A nanobody against a Burkholderiales helix-turn-helix protein

The starting design was a 114-residue nanobody modelled against a mostly helical face of a helix-turn-helix domain-containing protein from Burkholderiales. All structures and binding outcomes described here are computational estimates, and none has been measured. Residues are numbered sequentially along each chain, without an antibody numbering scheme.

Target sequence: MRGRPKAPLVLSESQREQLIALTMRRKTAQALALRARIVLACAEGIDNQTVATRQRVTSPTVSKWRSRFINHRVDGLLDAHRAREHRGRSTTPR

Starting nanobody: DVQLQESGGGLVQAGGSLRLSCAASGSISEFLYMGWWRQAPGKEREFVARILGPRFIKLADSVKGRFTISIDSAENTLALQMNRLKPEDTAVYYCFASEVGHYWGQGTQVTVSS

Predicted structure:
């Protein structure tokens, strides 16, 4: 067990394959490929600081995309505009 | 800036075994995933095996039960153990690794004679 437990990031086989495909496709936007790599690494149990170092981002960035995937799966990795379309984002019912 | 070098290819009779190795210029533990692809003459490069961390291995259906992918931490190499080889396994085998970028080796020839 590596340090204090965080909310586990568990991938189904289908989700893992989908994320790997995103990292491998030539036409995947670089930002989306990065986010997929972050999620794959987190699912392996690699701590956020190590993921941040390997992916050349900050620990808050890793934490952001980890949370987005936990809450919304692949849809949570899309740009911020698309992420706001999720029902749980609205703060103004009217 | 990452270099991958395959070794262990050669000529073997059907039913035989070979062990391929892939050496990396940096620490292999820092890759997100690694794997093996192969390309037979006149065909497109096809997936053979992938390892993502020590826990998640995928093999192509055509090699399940015959091939094993592993990481040798002491040697800092990726390995492909190929058993019960068939003429259809004849190809150039490429090591593949991913971290931020995608890296391919130059390939090693495997020839399986009947």
């Amino acid at each position: 067990m590596r340090g204090r437990p965080k909310a586990p990031l568990v991938l189904s086989e289908s989700q893992r394959e989908q994320l790997i495909a995103l990292t491998m496709r030539r036409k995947t936007a670089q930002a989306l490929a990065l986010r997929a790599r972050i999620v794959l690494a987190c699912a392996e149990g690699i701590d956020n600081q190590t993921v941040a170092t390997r992916q050349r981002v900050t620990s808050p960035t890793v934490s952001k995309w980890r949370s987005r995937f936990i809450n919304h799966r692949v849809d949570g990795l899309l740009d911020a505009h698309r992420a706001r379309e999720h029902r749980g984002r609205s703060t103004t019912p009217r | 800036d990452v270099q991958l070098q395959e070794s262990g290819g050669g000529l073997v009779q059907a039913g035989g075994s070979l062990r391929l190795s892939c050496a990396a210029s940096g620490s292999i533990s820092e890759f997100l995933y690694m794997g093996w692809w192969r390309q037979a003459p006149g065909k497109e490069r096809e997936f053979v095996a992938r390892i993502l961390g020590p826990r998640f291995i995928k093999l192509a259906d055509s090699v399940k039960g015959r091939f094993t992918i592993s990481i040798d931490s002491a040697e800092n190499t990726l390995a492909l153990q190929m058993n019960r080889l068939k003429p259809e396994d004849t190809a150039v085998y490429y090591c593949f690794a991913s971290e931020v970028g995608h890296y391919w080796g130059q390939g090693t020839q495997v020839t399986v004679s009947s």

The nanobody's Y33, W37, F96 and H102 gathered around target M24, with Y33 also touching I20, and both Y33 and H102 hydrogen-bonding to T23. L32 in CDR1 lay against target R37, L40 and A41. In CDR2, R50 and R55 formed salt bridges with target E17 and E44, respectively, while L52 spanned I20 and E44. In CDR3, the backbone of E99 and V100 hydrogen-bonded to target R37. Each variant was compared with its parent, the best design up to that point.

L32Y+Y33W+V100W was predicted to impair binding severely. No reliable complex emerged, so the new contacts are unknown. All three replacements added bulk where the nanobody already met the target, and crowding is a plausible cause, though no single position can be blamed.

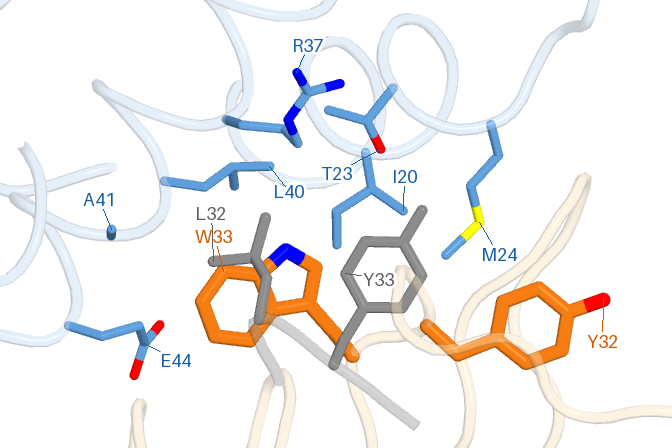
Y33W and L32Y near target I20, M24, R37 and L40, with old side chains in gray, new ones in orange and target residues in blue. Throughout, dashed lines are the polar contacts of just the one model drawn; a bond that most other predictions lack is treated as absent in the text.

With L32I+F96M, predicted affinity decreased, and the placement was again uncertain. Isoleucine branches closer to the backbone than leucine and may have fitted less well against target L40 and A41, while methionine removed an aromatic ring from beside target M24.

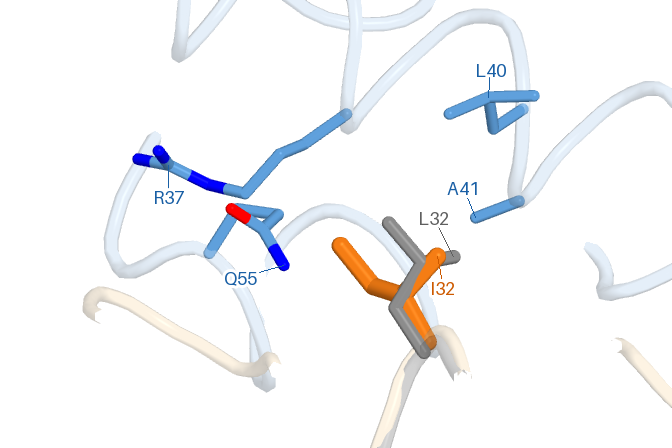
L32I beside target R37, L40 and A41.

F56R+E99Y increased predicted affinity and became the parent. In CDR2, F56 had rested against target R16 and E44. Arginine kept those contacts and added salt bridges to E13 and E44, which probably offset the nearby positive charge of R16. Nanobody Y99 retained the backbone hydrogen bond to target R37 and gained one to Q55. Either replacement, or both, could account for the gain.

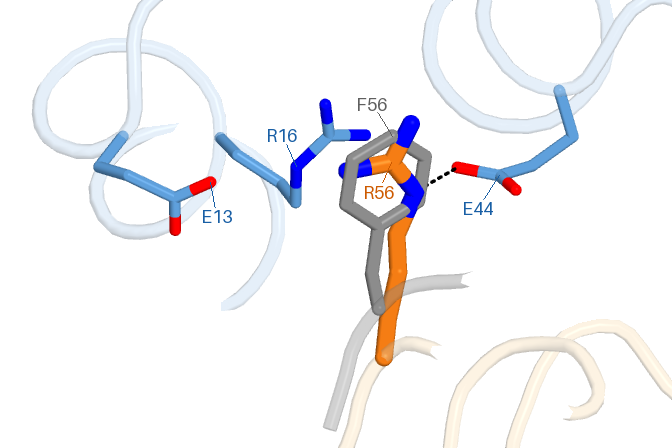
F56R among target E13, R16 and E44.

Predicted affinity fell with L52M+V100A+G101L. Nanobody M52 reached target L40 as well as I20 and E44, but A100, though still bonded through its backbone to R37, lost valine's contact with target R56. L101 found no consistent partner, and the nanobody's own R56 lost its salt bridge to E13. The losses apparently outweighed methionine's extra reach.

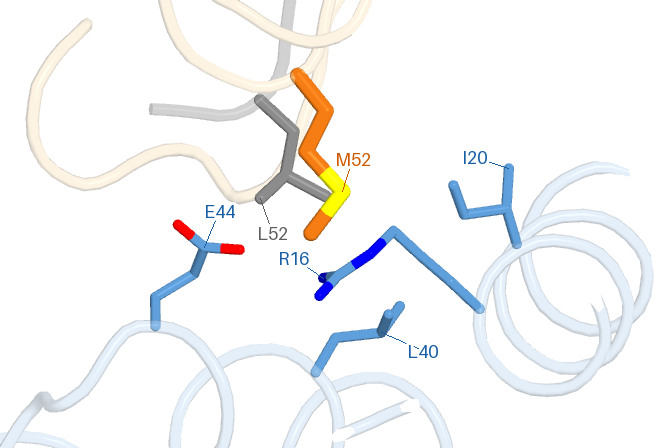
L52M near target I20, L40 and E44.

Y33L+L52H+Y99N was predicted to weaken binding greatly and gave no dependable model of the complex. It removed the aromatic ring from target I20 and M24, put a more polar residue next to I20, and shortened a CDR3 side chain. Poorer coverage of the hydrophobic patch is one possible explanation.

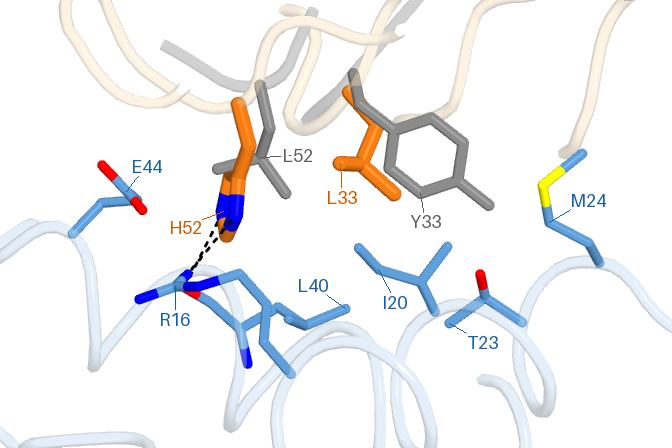
L52H and Y33L around target I20, M24 and E44.

R50K+K58T also caused a large decrease in predicted affinity. In the parent, both CDR2 residues formed salt bridges with target E17. Threonine cannot make one, and lysine presents its charge differently from arginine, so the hold on E17 may have suffered, although the variant could not be positioned well enough to tell.

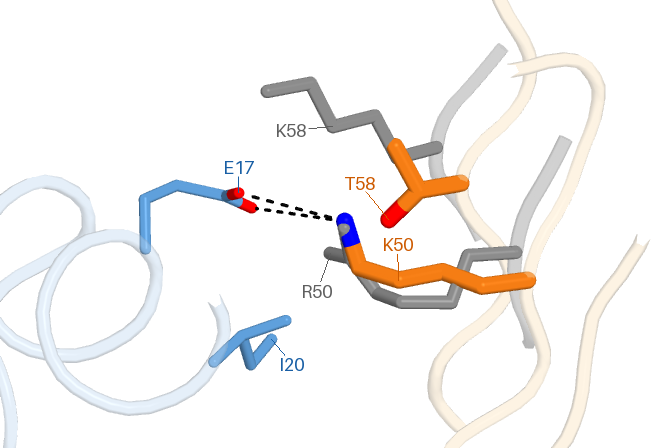
R50K and K58T beside target E17 and I20.

Y33G alone was predicted to impair binding sharply, leaving the binding mode unresolved. Glycine removed both the ring that covered target I20 and M24 and the hydroxyl that bonded to T23, and it may have loosened CDR1. The side chain evidently mattered, but this did not show which part.

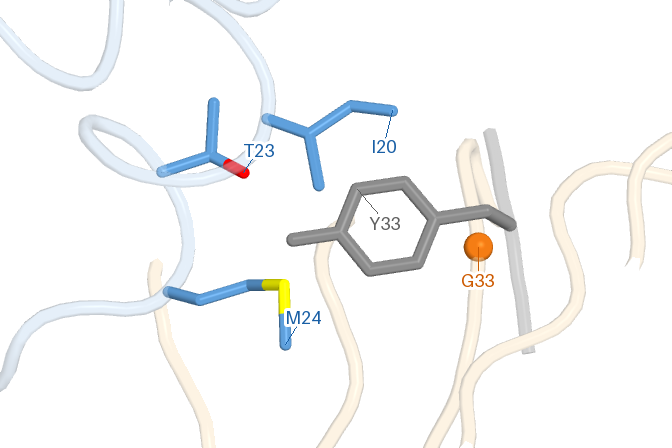
Y33G opposite target I20, T23 and M24.

For L32E+Y99W, predicted affinity dropped steeply and no convincing arrangement was found. Glutamate might seem a partner for target R37, but the leucine it replaced also touched L40 and A41, where burying a charge would be costly. The larger ring at nanobody position 99 could have contributed too.

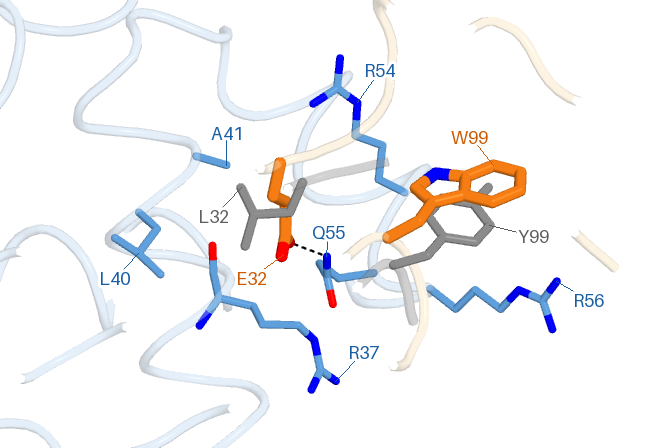
L32E and Y99W with target R37, L40, A41 and Q55.

S29Y+L32W+R50V was likewise predicted to impair binding heavily, with no trustworthy structure to inspect. S29 had only grazed target R54, so the likelier causes were tryptophan's bulk against L40 and A41 and valine's inability to pair with E17.

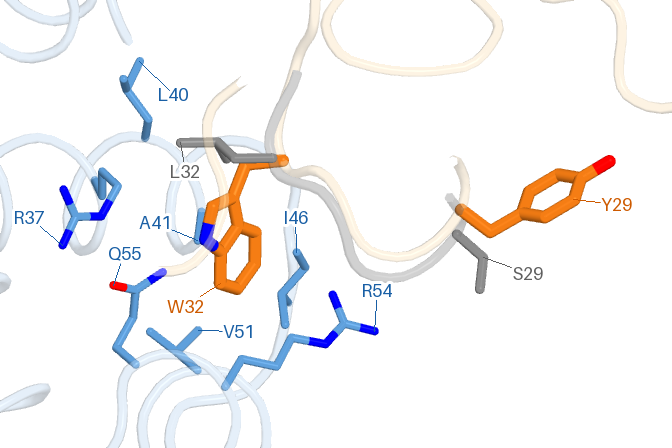
L32W and S29Y near target R37, L40, A41 and R54.

E30S+Y33F+V100Q was predicted to improve binding and was carried forward as the parent. Nanobody S30 touched target R54, as glutamate had. F33 still covered I20 and M24 without the hydrogen bond to T23, suggesting that the ring mattered more than the hydroxyl. Q100 kept valine's contacts with target R37 and R56 and added a hydrogen bond to the backbone of R54. That bond is an attractive explanation, but it was not tested separately.

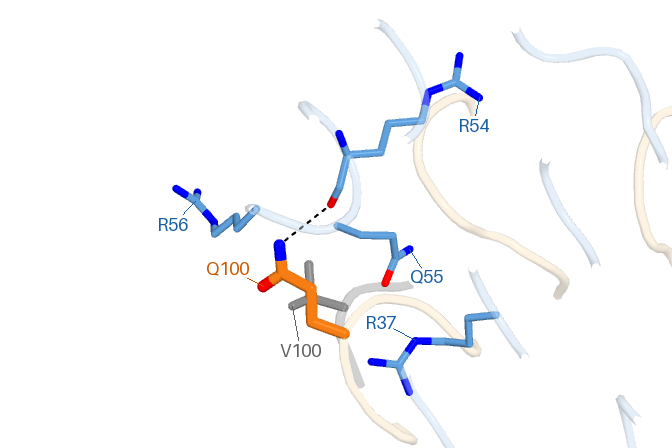
V100Q beside target R37, R54, Q55 and R56.

R50K, this time by itself, greatly decreased predicted affinity, and the complex could no longer be modelled with confidence. Arginine had paired with target E17 while leaning on I20. Since lysine preserves the charge, the longer reach and flat, hydrogen-bonding guanidinium group were probably what this site needed.

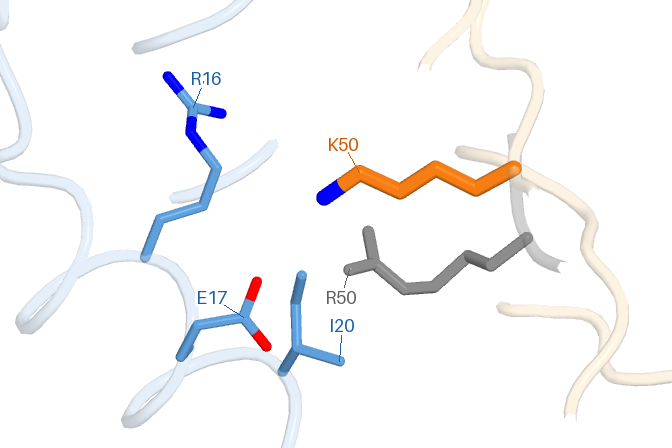
R50K near target R16, E17 and I20.

S98M produced a large increase in predicted affinity and became the parent. This CDR3 serine had scarcely reached target T23 and R37, whereas methionine settled against both. Its long, flexible, nonpolar side chain presumably filled spare room between the threonine and the arginine. Here the gain belonged to a single replacement.

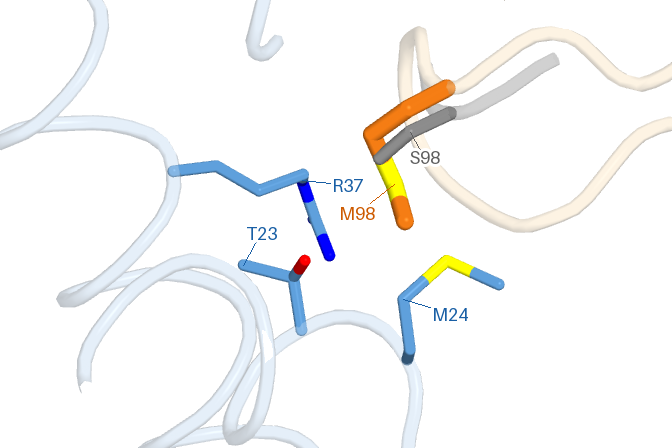
S98M with target T23, M24 and R37.

F33M+G53R lowered predicted affinity. Nanobody M33 touched target I20 but no longer M24, and L52 exchanged its contact with I20 for one with R16. R53 made only glancing contact with E44, like the glycine before it, and formed no salt bridge. The hydrophobic patch seems to have lost cover with little in return.

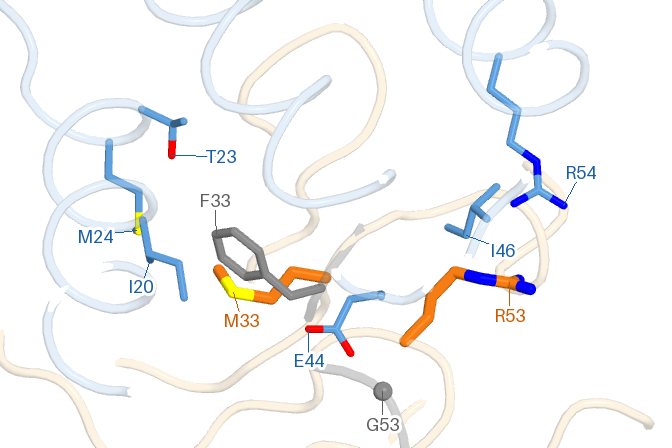
F33M and G53R near target I20, M24 and E44.

S29K left predicted affinity essentially unchanged, and the parent was retained. Serine and lysine alike only skirted target R54, consistent with a CDR1 position at the fringe of the interface.

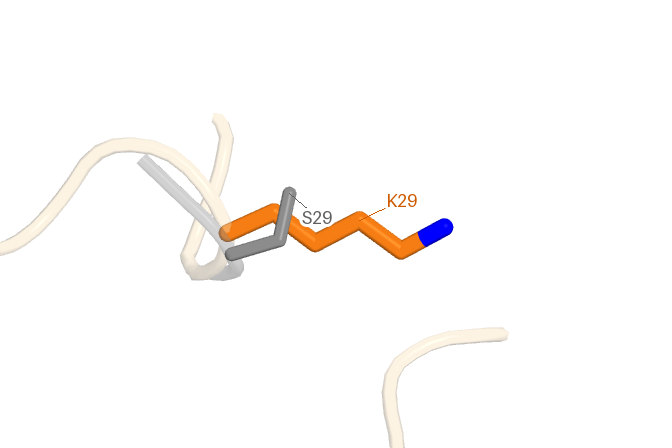
S29K, with no target residue close enough to be drawn.

F33Y+R56N was predicted to impair binding markedly. Nanobody N56 still touched target R16 and E44 but could not form the salt bridges to E13 and E44. Y33 contacted I20 but not M24, while R50 lost its contact with I20 and L52 gained one with R16. Because earlier parents had accommodated tyrosine at 33, the missing charge is the stronger suspect.

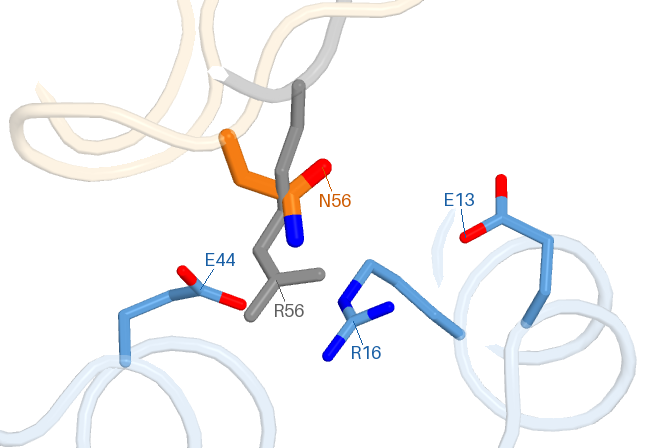
R56N among target E13, R16 and E44.

Predicted affinity decreased greatly with L32R+R56P+H102F, whose placement was unreliable. Arginine at 32 would face the like charge of target R37, and proline at 56 would forfeit the salt bridges and constrain CDR2. Phenylalanine at 102 could not reproduce histidine's hydrogen bond to the backbone of target T23. Any of these could have been responsible.

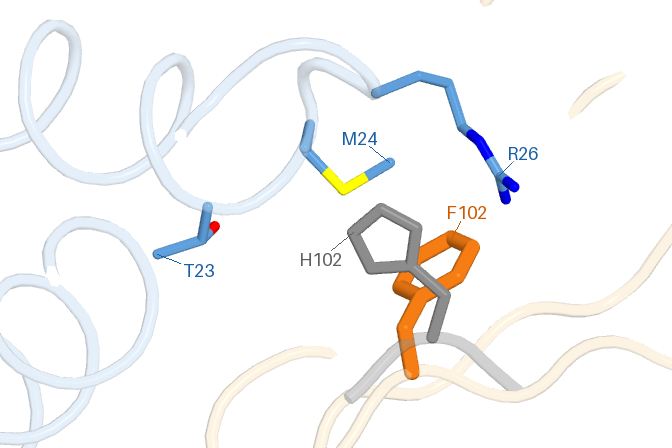
H102F near target T23, M24 and R26, with the variant laid onto the earlier design's pose.

S29Y+F96W was predicted to weaken binding substantially. Y29 remained marginal to target R54, and W96 touched M24 as phenylalanine had, so the contacts do not explain the decrease.

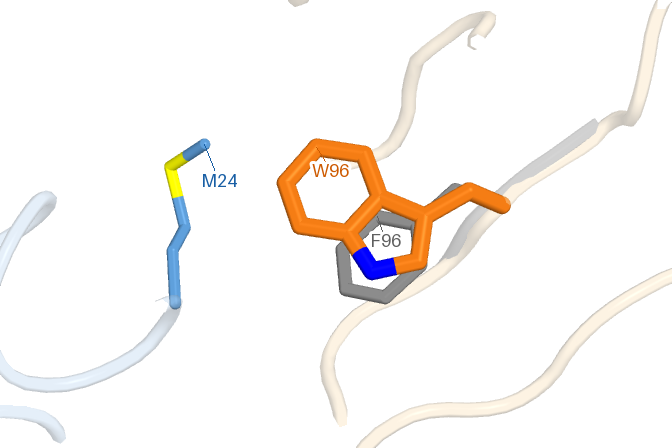
F96W against target M24.

The best design overall was the S98M variant, which differed from the start by E30S+Y33F+F56R+S98M+E99Y+V100Q. It had a confidently modelled interface and much higher predicted affinity than the starting nanobody.

Final nanobody: DVQLQESGGGLVQAGGSLRLSCAASGSISSFLFMGWWRQAPGKEREFVARILGPRRIKLADSVKGRFTISIDSAENTLALQMNRLKPEDTAVYYCFAMYQGHYWGQGTQVTVSS

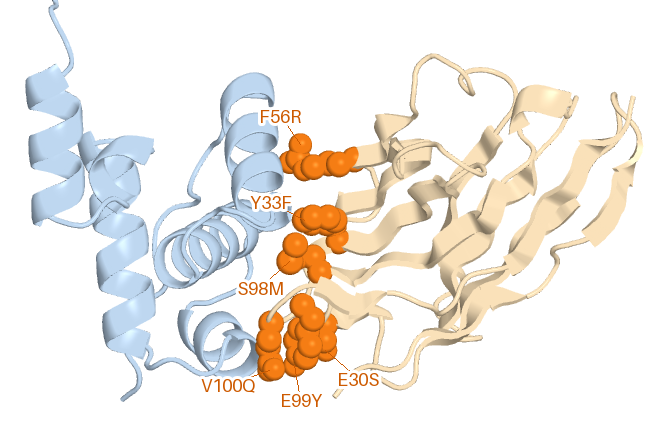
The whole final complex, with the target in pale blue, the nanobody in pale orange and side chains that differ from the start as orange spheres.

For this target, the predictions favor nonpolar cover over I20 and M24, supplied by a phenylalanine or tyrosine ring at nanobody position 33 together with W37, L52, F96 and H102. They favor methionine at 98 against target T23 and R37, and retaining leucine at 32 against L40 and A41. The target's glutamates are best met by positive side chains: arginine specifically at nanobody position 50 and lysine at 58 for E17, and arginine at 56 for E13 and E44. Nanobody Y99 and Q100 suit the target's R37 and R54 to R56 through hydrogen bonds involving backbone atoms, while position 29 seems to offer little.

The clearest things to avoid are removing the side chain at nanobody position 33 and exchanging arginine for lysine at 50. On weaker evidence, from combined replacements, the predictions also disfavor bulk or charge at 32, tryptophan at 33 or 96, and loss of the positive charge at 56.